Mutations in a minibinder designed against a bacterial mRNA interferase

The target is a bacterial mRNA interferase.

Target sequence: MTAVYLRRDVVDVILDPRVGSEQKGTRPCLIVQNDVGNQYAPTTIVVPFTDLKNVKKMYPTLVKVDAGEGGLALDSAALCAQIVTIDKSRIKKKRGTVSETTMEEIEEALKISLDLH

Starting binder sequence: SLPERVEQQYLRAGRRYLRERGLLGPNEALQIARGALALVRKRMRELDYEIMAADAAGDDARYDALYAEFQLQNRVRRRLTERIRRNEAALQ

The predicted pose of the binder on its target:
Amino acid sequence: MTAVYLRRDVVDVILDPRVGSEQKGTRPCLIVQNDVGNQYAPTTIVVPFTDLKNVKKMYPTLVKVDAGEGGLALDSAALCAQIVTIDKSRIKKKRGTVSETTMEEIEEALKISLDLH
Amino acid sequence: SLPERVEQQYLRAGRRYLRERGLLGPNEALQIARGALALVRKRMRELDYEIMAADAAGDDARYDALYAEFQLQNRVRRRLTERIRRNEAALQ
């Protein structure tokens, strides 16, 4: 049985191979797919995190998440406009789970990004 | 507080909106809060566009003002979400 990663989990994901060794990286990502899909589909849907220091300006589609929450090592921003579907084989491990309060902020940012009402 | 005053403005507008459309019924407080929440979310969506446009134009003063308003609207959204939860719990 493969481990099941659930909605609100922060996971390490191999996103894209890059030219050059410095660009290889596992990124922390937030699982936002519903848990029926997480149980049964070969893919899931994630929102990547970036180091908050990389953020030049804040937008309504960015959500700050403090270091320590969800196992994040750094003060981070969830990039809710950069939703990506990944094959579950790209998930390396779970870091933790974000709070329901944080997930509510993510959900509002997703609604804004996707024009959902 | 400012978020509380803005919340009350939205609640009054939400009640007016529902009354005008004949949508008020039992649990009026819950219906009004849900209408107010819809209005706040609409404004938050508008602000996303306006903030992006201000940033693209290099209009920093406008960006700052719009992002500050977004932060206020999101605090109002949090208050309305909590109000809805309290009203739903009171019906149990």

All structures and binding effects reported here are computed predictions, and none has been measured.

Mutant 1 carries D48N in binder helix 2, where the aspartate packs against target P60 and I112. In the model, D48N appears to boost binding, and it becomes the baseline. Asparagine keeps both contacts, although binder R45 loses target I112 and binder M52 loses target Y59. The gain probably comes from removing a charge beside two nonpolar side chains with little change in shape.

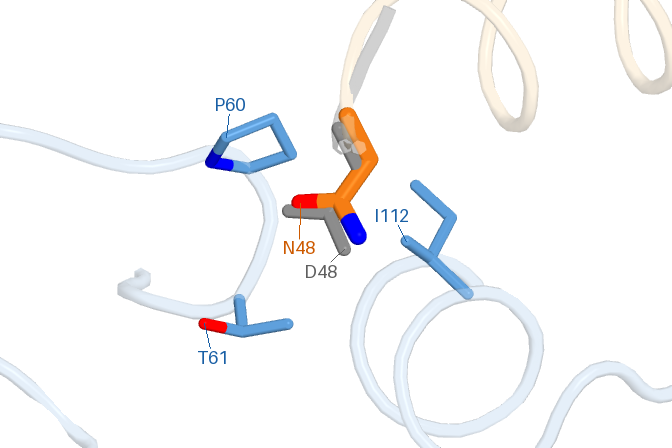
D48N near target P60, T61 and I112, with the old side chain gray, the new one orange and target residues blue. Only one of the repeated predictions is pictured each time, with dashes for its possible hydrogen bonds; the text goes by what most predictions agree on, which may be fewer bonds.

Mutant 2 carries R45A+F70L. R45, in helix 2, forms a salt bridge with target D115 and both hydrogen-bonds to and packs against target H117. F70, in helix 3, rests on target P60 and I112. Predicted affinity is severely compromised, and the baseline stays. The binder shifts on the target, with A45 only grazing I112 and L70 lying against Y59 and P60. Binder D55 also loses its salt bridge to target K57. Either smaller side chain could be responsible.

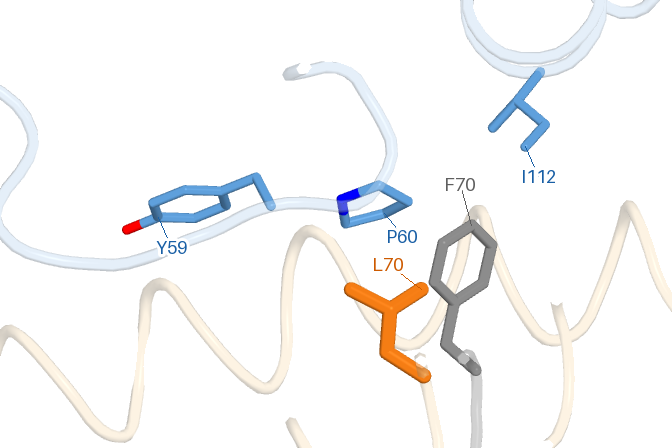
F70L with target Y59, P60 and I112.

Mutant 3 carries R45H, changing only the arginine that engages target D115 and H117. The variant shows reduced predicted binding and is set aside. Histidine hydrogen-bonds to the backbone of target K111 and L116 and packs against I112, D115 and H117. It is shorter and mostly uncharged, and these contacts apparently cannot replace arginine's, which include the salt bridge.

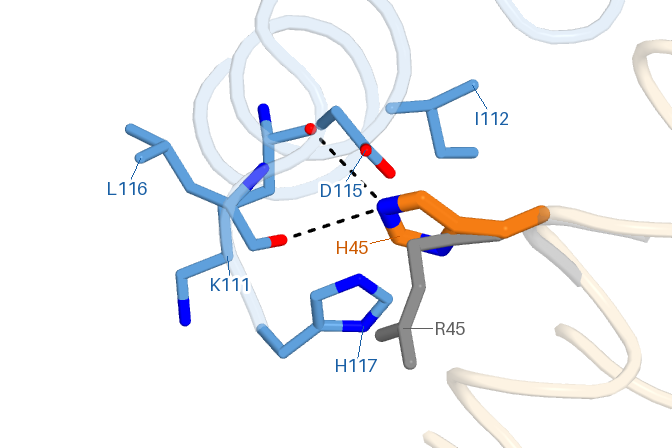
R45H with target K111, I112, D115, L116 and H117.

Mutant 4 carries R41Y in helix 2. The arginine pairs with target E108 while lying near the like charge of target K111. The baseline is predicted to remain by far the better binder. Tyrosine hydrogen-bonds to E108 and packs against it, but binder M44 loses target I112. The salt bridge seems to be worth more than any relief from repulsion by K111.

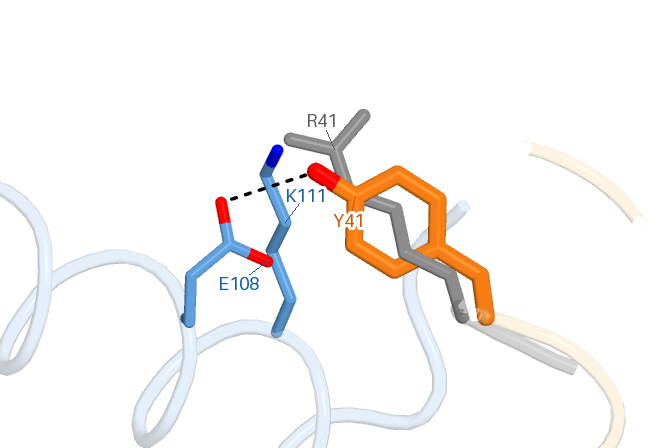
R41Y with target E108 and K111.

Mutant 5 carries Y49R, at a helix 2 position with no lasting target contact. The mutation appears neutral for predicted binding and is not retained. Arginine finds no steady partner either, which probably explains the tolerance. Nearby, binder M52 regains target Y59, while binder I51 and D55 lose packing on target Y59 and K57, respectively.

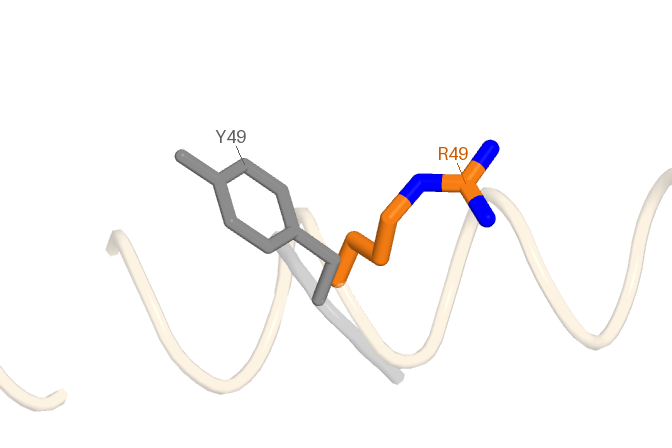
Y49R, with no target residue close enough to be drawn.

Mutant 6 carries Y67F in helix 3, where the tyrosine packs against target M58 and Y59. Predicted affinity is essentially unaltered, so the baseline keeps tyrosine. Phenylalanine maintains both contacts, though binder I51 loses target Y59. The ring evidently does the work against this loop, with little help from the hydroxyl.

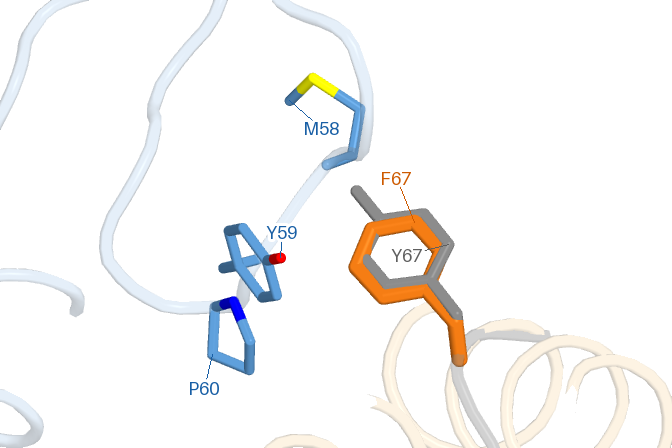
Y67F with target M58, Y59 and P60.

Mutant 7 carries I51M+N74D. I51, in helix 2, packs against target Y59 and P60, and N74, in helix 3, hydrogen-bonds to target E105. The variant shows greatly reduced predicted binding and is dropped. M51 retains only P60, and D74 has no stable partner. Binder M44 and D55 also lose packing, while binder Y49 gains a hydrogen bond to target D115. Repulsion between D74 and E105 is a plausible cause, as is poorer packing at 51, but the two are not separated.

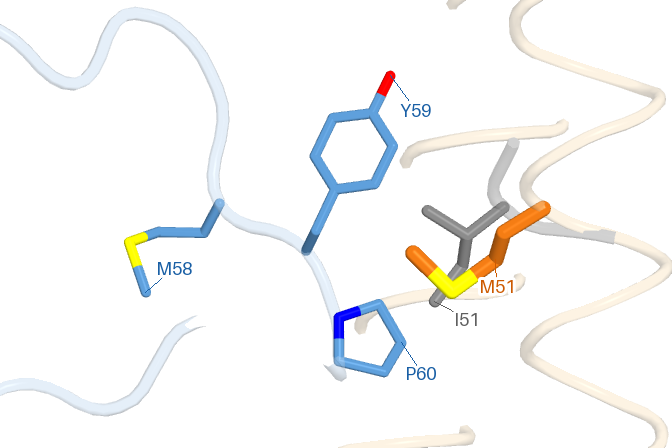
I51M with target M58, Y59 and P60.

Mutant 8 carries R45L+D55F, both in helix 2. R45 engages target D115 and H117. D55 forms a salt bridge with target K57, hydrogen-bonds to target Y59 and packs against both. The baseline is expected to bind far better and stays. L45 packs on I112 and H117, and F55 on K57 alone. Neither hydrophobic side chain can supply the lost salt bridges or hydrogen bonds, which likely explains the decline, although each mutation's share is unknown.

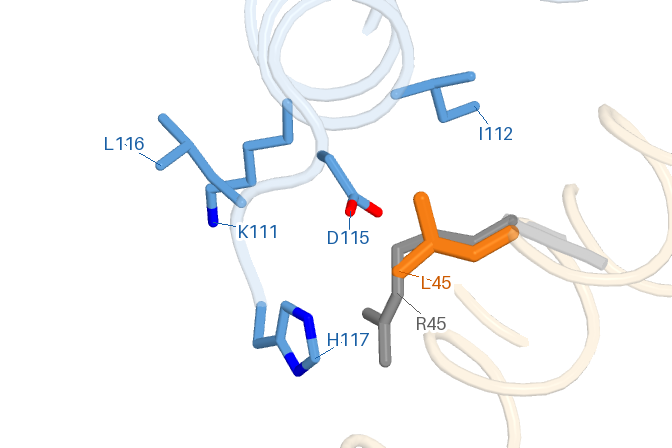
R45L with target K111, I112, D115, L116 and H117.

Mutant 9 carries R85L in helix 3, where the arginine forms a salt bridge with target E104. In the model, R85L appears to be neutral, and it is not carried forward. Leucine makes no persistent target contact, while binder M52 regains target Y59. The bridge seems dispensable, perhaps because it lies at the edge of the interface, where water weakens charge pairs.

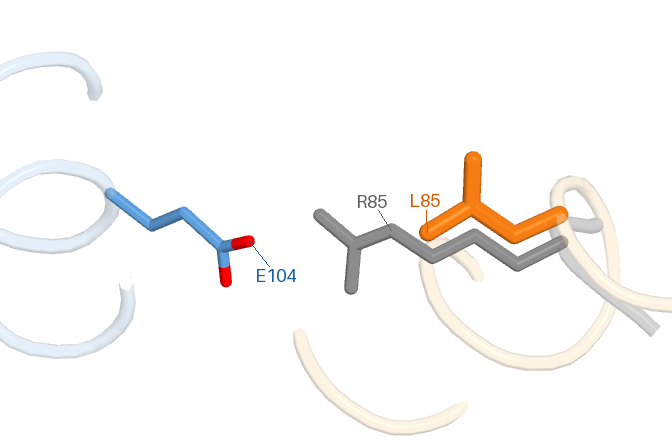
R85L with target E104.

Mutant 10 carries R41Y+Y67K, replacing the helix 2 partner of target E108 and the helix 3 ring against target M58 and Y59. Predicted affinity is severely compromised, leaving the baseline in place. The model cannot place this binder reliably, so no new contacts can be described. R41Y is already very damaging alone, and the effect of lysine at 67 therefore remains unknown.

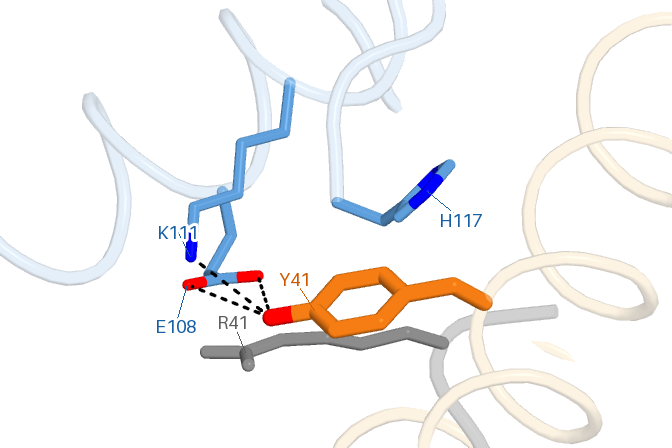
R41Y with target E108, K111 and H117.

Mutant 11 carries R77Y in helix 3. The arginine forms a salt bridge with target E105 and packs against target E108. The variant shows sharply reduced predicted binding and is discarded. Tyrosine keeps the E108 packing and hydrogen-bonds to the backbone of target E104, but the E105 bridge disappears, as does that between binder R45 and target D115. As at position 41, a neutral ring seems a poor substitute for positive charge facing this acidic helix.

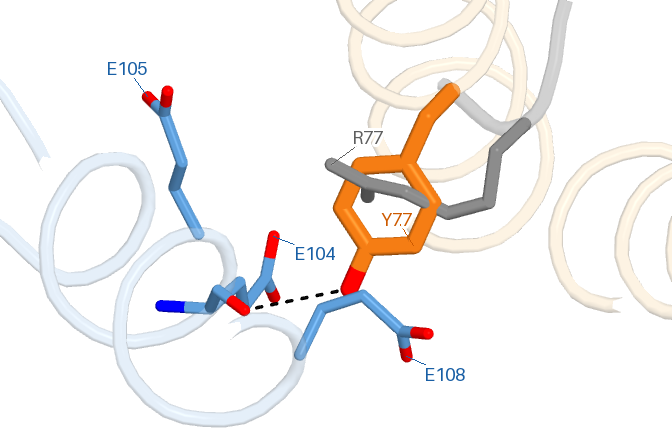
R77Y with target E104, E105 and E108.

Mutant 12 carries R45G, removing the helix 2 side chain that reaches target D115 and H117. The baseline is predicted to be the better binder and is kept. Glycine holds no steady contact with the target and may also loosen the helix. Together with R45H, this suggests that arginine's reach and charge are useful here.

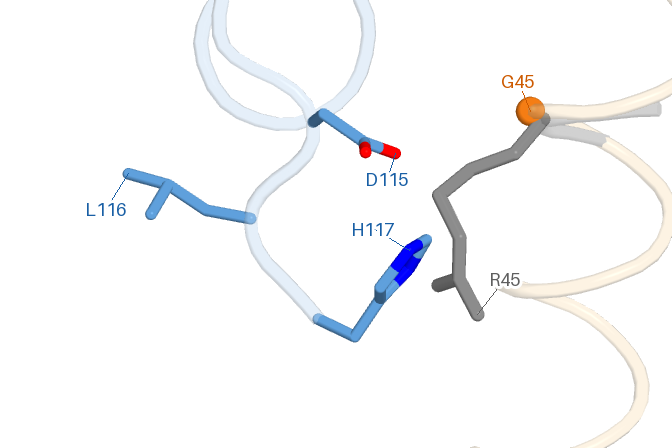
R45G with target D115, L116 and H117.

Mutant 13 carries F70Y in helix 3, where phenylalanine rests on target P60 and I112. The mutation appears to compromise predicted binding and is not adopted. Tyrosine touches the same two residues, so the contacts alone do not explain the loss. Its hydroxyl may be poorly accommodated on this nonpolar patch.

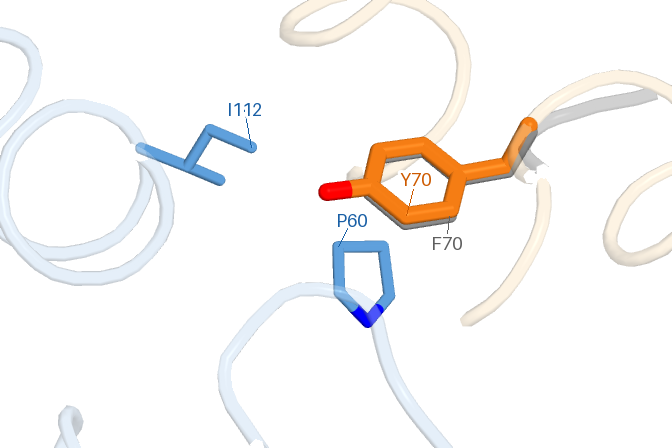
F70Y with target P60 and I112.

Mutant 14 carries F70D, at the same site against target P60 and I112. Predicted affinity is severely compromised, and the baseline keeps phenylalanine. Aspartate touches only P60, and binder Y67 loses target Y59. Removing the ring and adding a charge probably both hurt, consistent with the preference for a neutral residue at position 48, which faces the same patch.

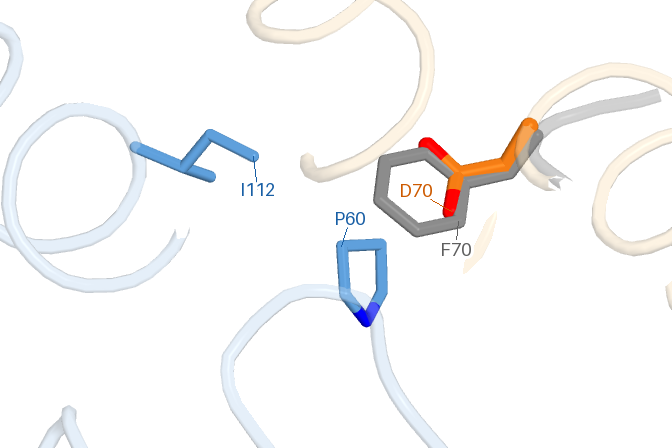
F70D with target P60 and I112.

Mutant 15 carries E28P+R85K. E28, in helix 2, has no sustained target contact, and R85, in helix 3, pairs with target E104. The variant shows improved predicted binding and becomes the baseline, retaining D48N. P28 also stays clear of the target, K85 preserves the salt bridge, and binder E82 now lies near the like-charged E104. These contacts do not account for the gain. Proline might stiffen the start of helix 2, but neither mutation is tested alone.

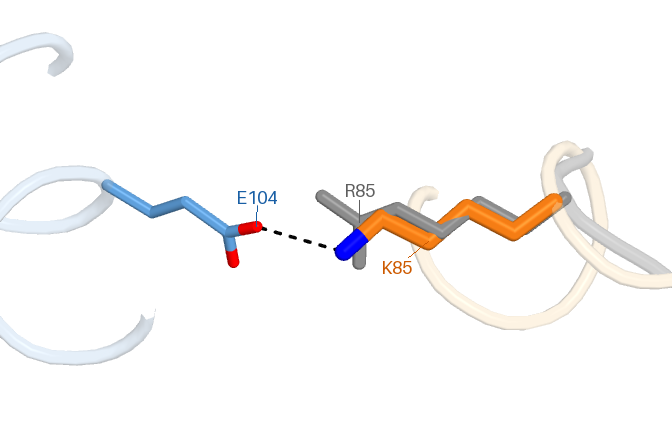
R85K with target E104.

Mutant 16 carries Y63F in helix 3. The tyrosine packs against target K57 and hydrogen-bonds to the backbone of target M58. The mutant is predicted to roughly match the baseline, which stays. Phenylalanine gives up the hydrogen bond but packs on both K57 and target Y59, while binder M44 loses target I112. The added ring contact may offset these losses, or the hydrogen bond may contribute little.

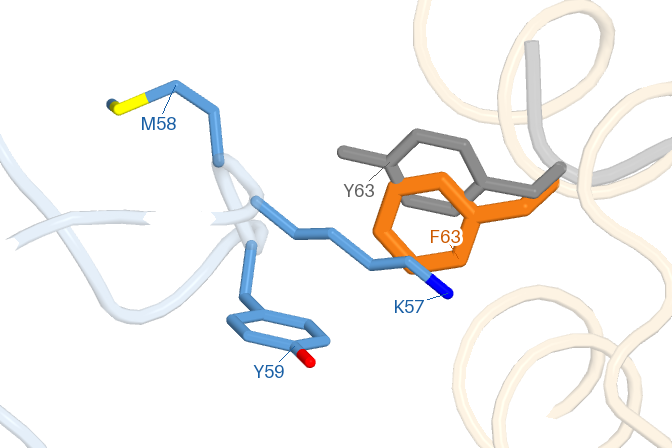
Y63F with target K57, M58 and Y59.

Mutant 17 carries N48V+D55Q in helix 2. N48 packs against target P60 and I112, while D55 holds target K57 by a salt bridge and Y59 by a hydrogen bond. In the model, the pair appears to weaken binding greatly, and it is dropped. V48 keeps both contacts, but Q55 only brushes Y59. Binder D64 picks up a bridge to K57, and binder M44 loses target I112. The lost D55 interactions are a likely cause, though valine's contribution is unresolved.

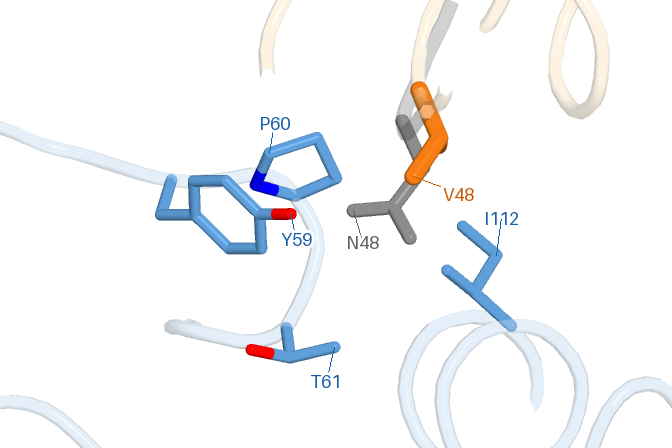
N48V with target Y59, P60, T61 and I112.

Mutant 18 carries N48F, replacing the helix 2 asparagine against target P60 and I112. Predicted affinity is compromised, and the baseline keeps asparagine. Phenylalanine retains both contacts and adds target T61, and binder Y63 gains target Y59, but binder M44 loses I112. The ring may be too bulky for this position despite its nonpolar surroundings.

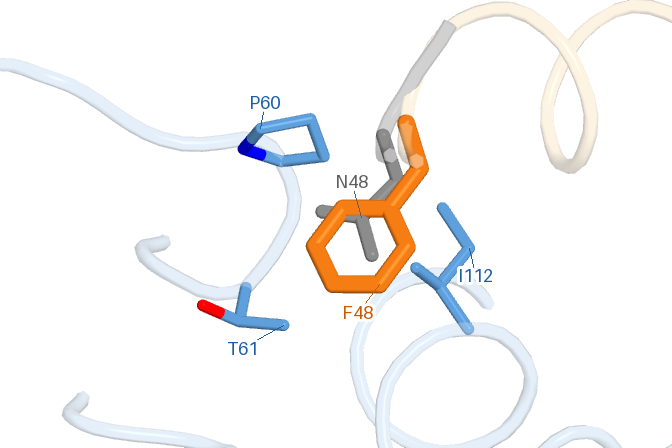
N48F with target P60, T61 and I112.

The best design is mutant 15, which carries E28P+D48N+R85K relative to the start. It is predicted to bind far better than the starting design, and its interface is modelled with confidence.

Final binder sequence: SLPERVEQQYLRAGRRYLRERGLLGPNPALQIARGALALVRKRMRELNYEIMAADAAGDDARYDALYAEFQLQNRVRRRLTERIKRNEAALQ

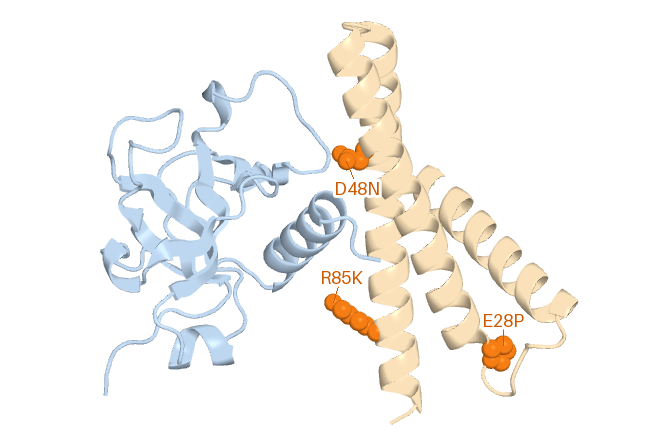
The final complex, with the target pale blue, the binder pale orange and the side chains that differ from the start as orange spheres.

The predictions favor a binder that covers the target's nonpolar P60 and I112 patch and meets the surrounding charges with opposite ones. On the patch, they prefer phenylalanine at binder position 70 and a compact, neutral asparagine at 48. Aspartate at either position, tyrosine at 70 and phenylalanine at 48 all fare worse.

Facing the target's acidic helix, the predictions strongly favor arginine over tyrosine at binder positions 41 and 77, which pair with E108 and E105. Binder N74 and R78 also engage E105, while the bridge from position 85 to E104 appears optional. Arginine is preferred at binder position 45, near target D115 and H117, although only its H117 packing persists in the final model.

Along the target loop from K57 to P60, tyrosine and phenylalanine serve about equally at binder positions 63 and 67. Binder I51, D55 and N74 are prudent to keep, though they are changed only in double mutants. Overall, the predictions argue against adding charge to the nonpolar patch and against trading the central salt bridges for extra packing.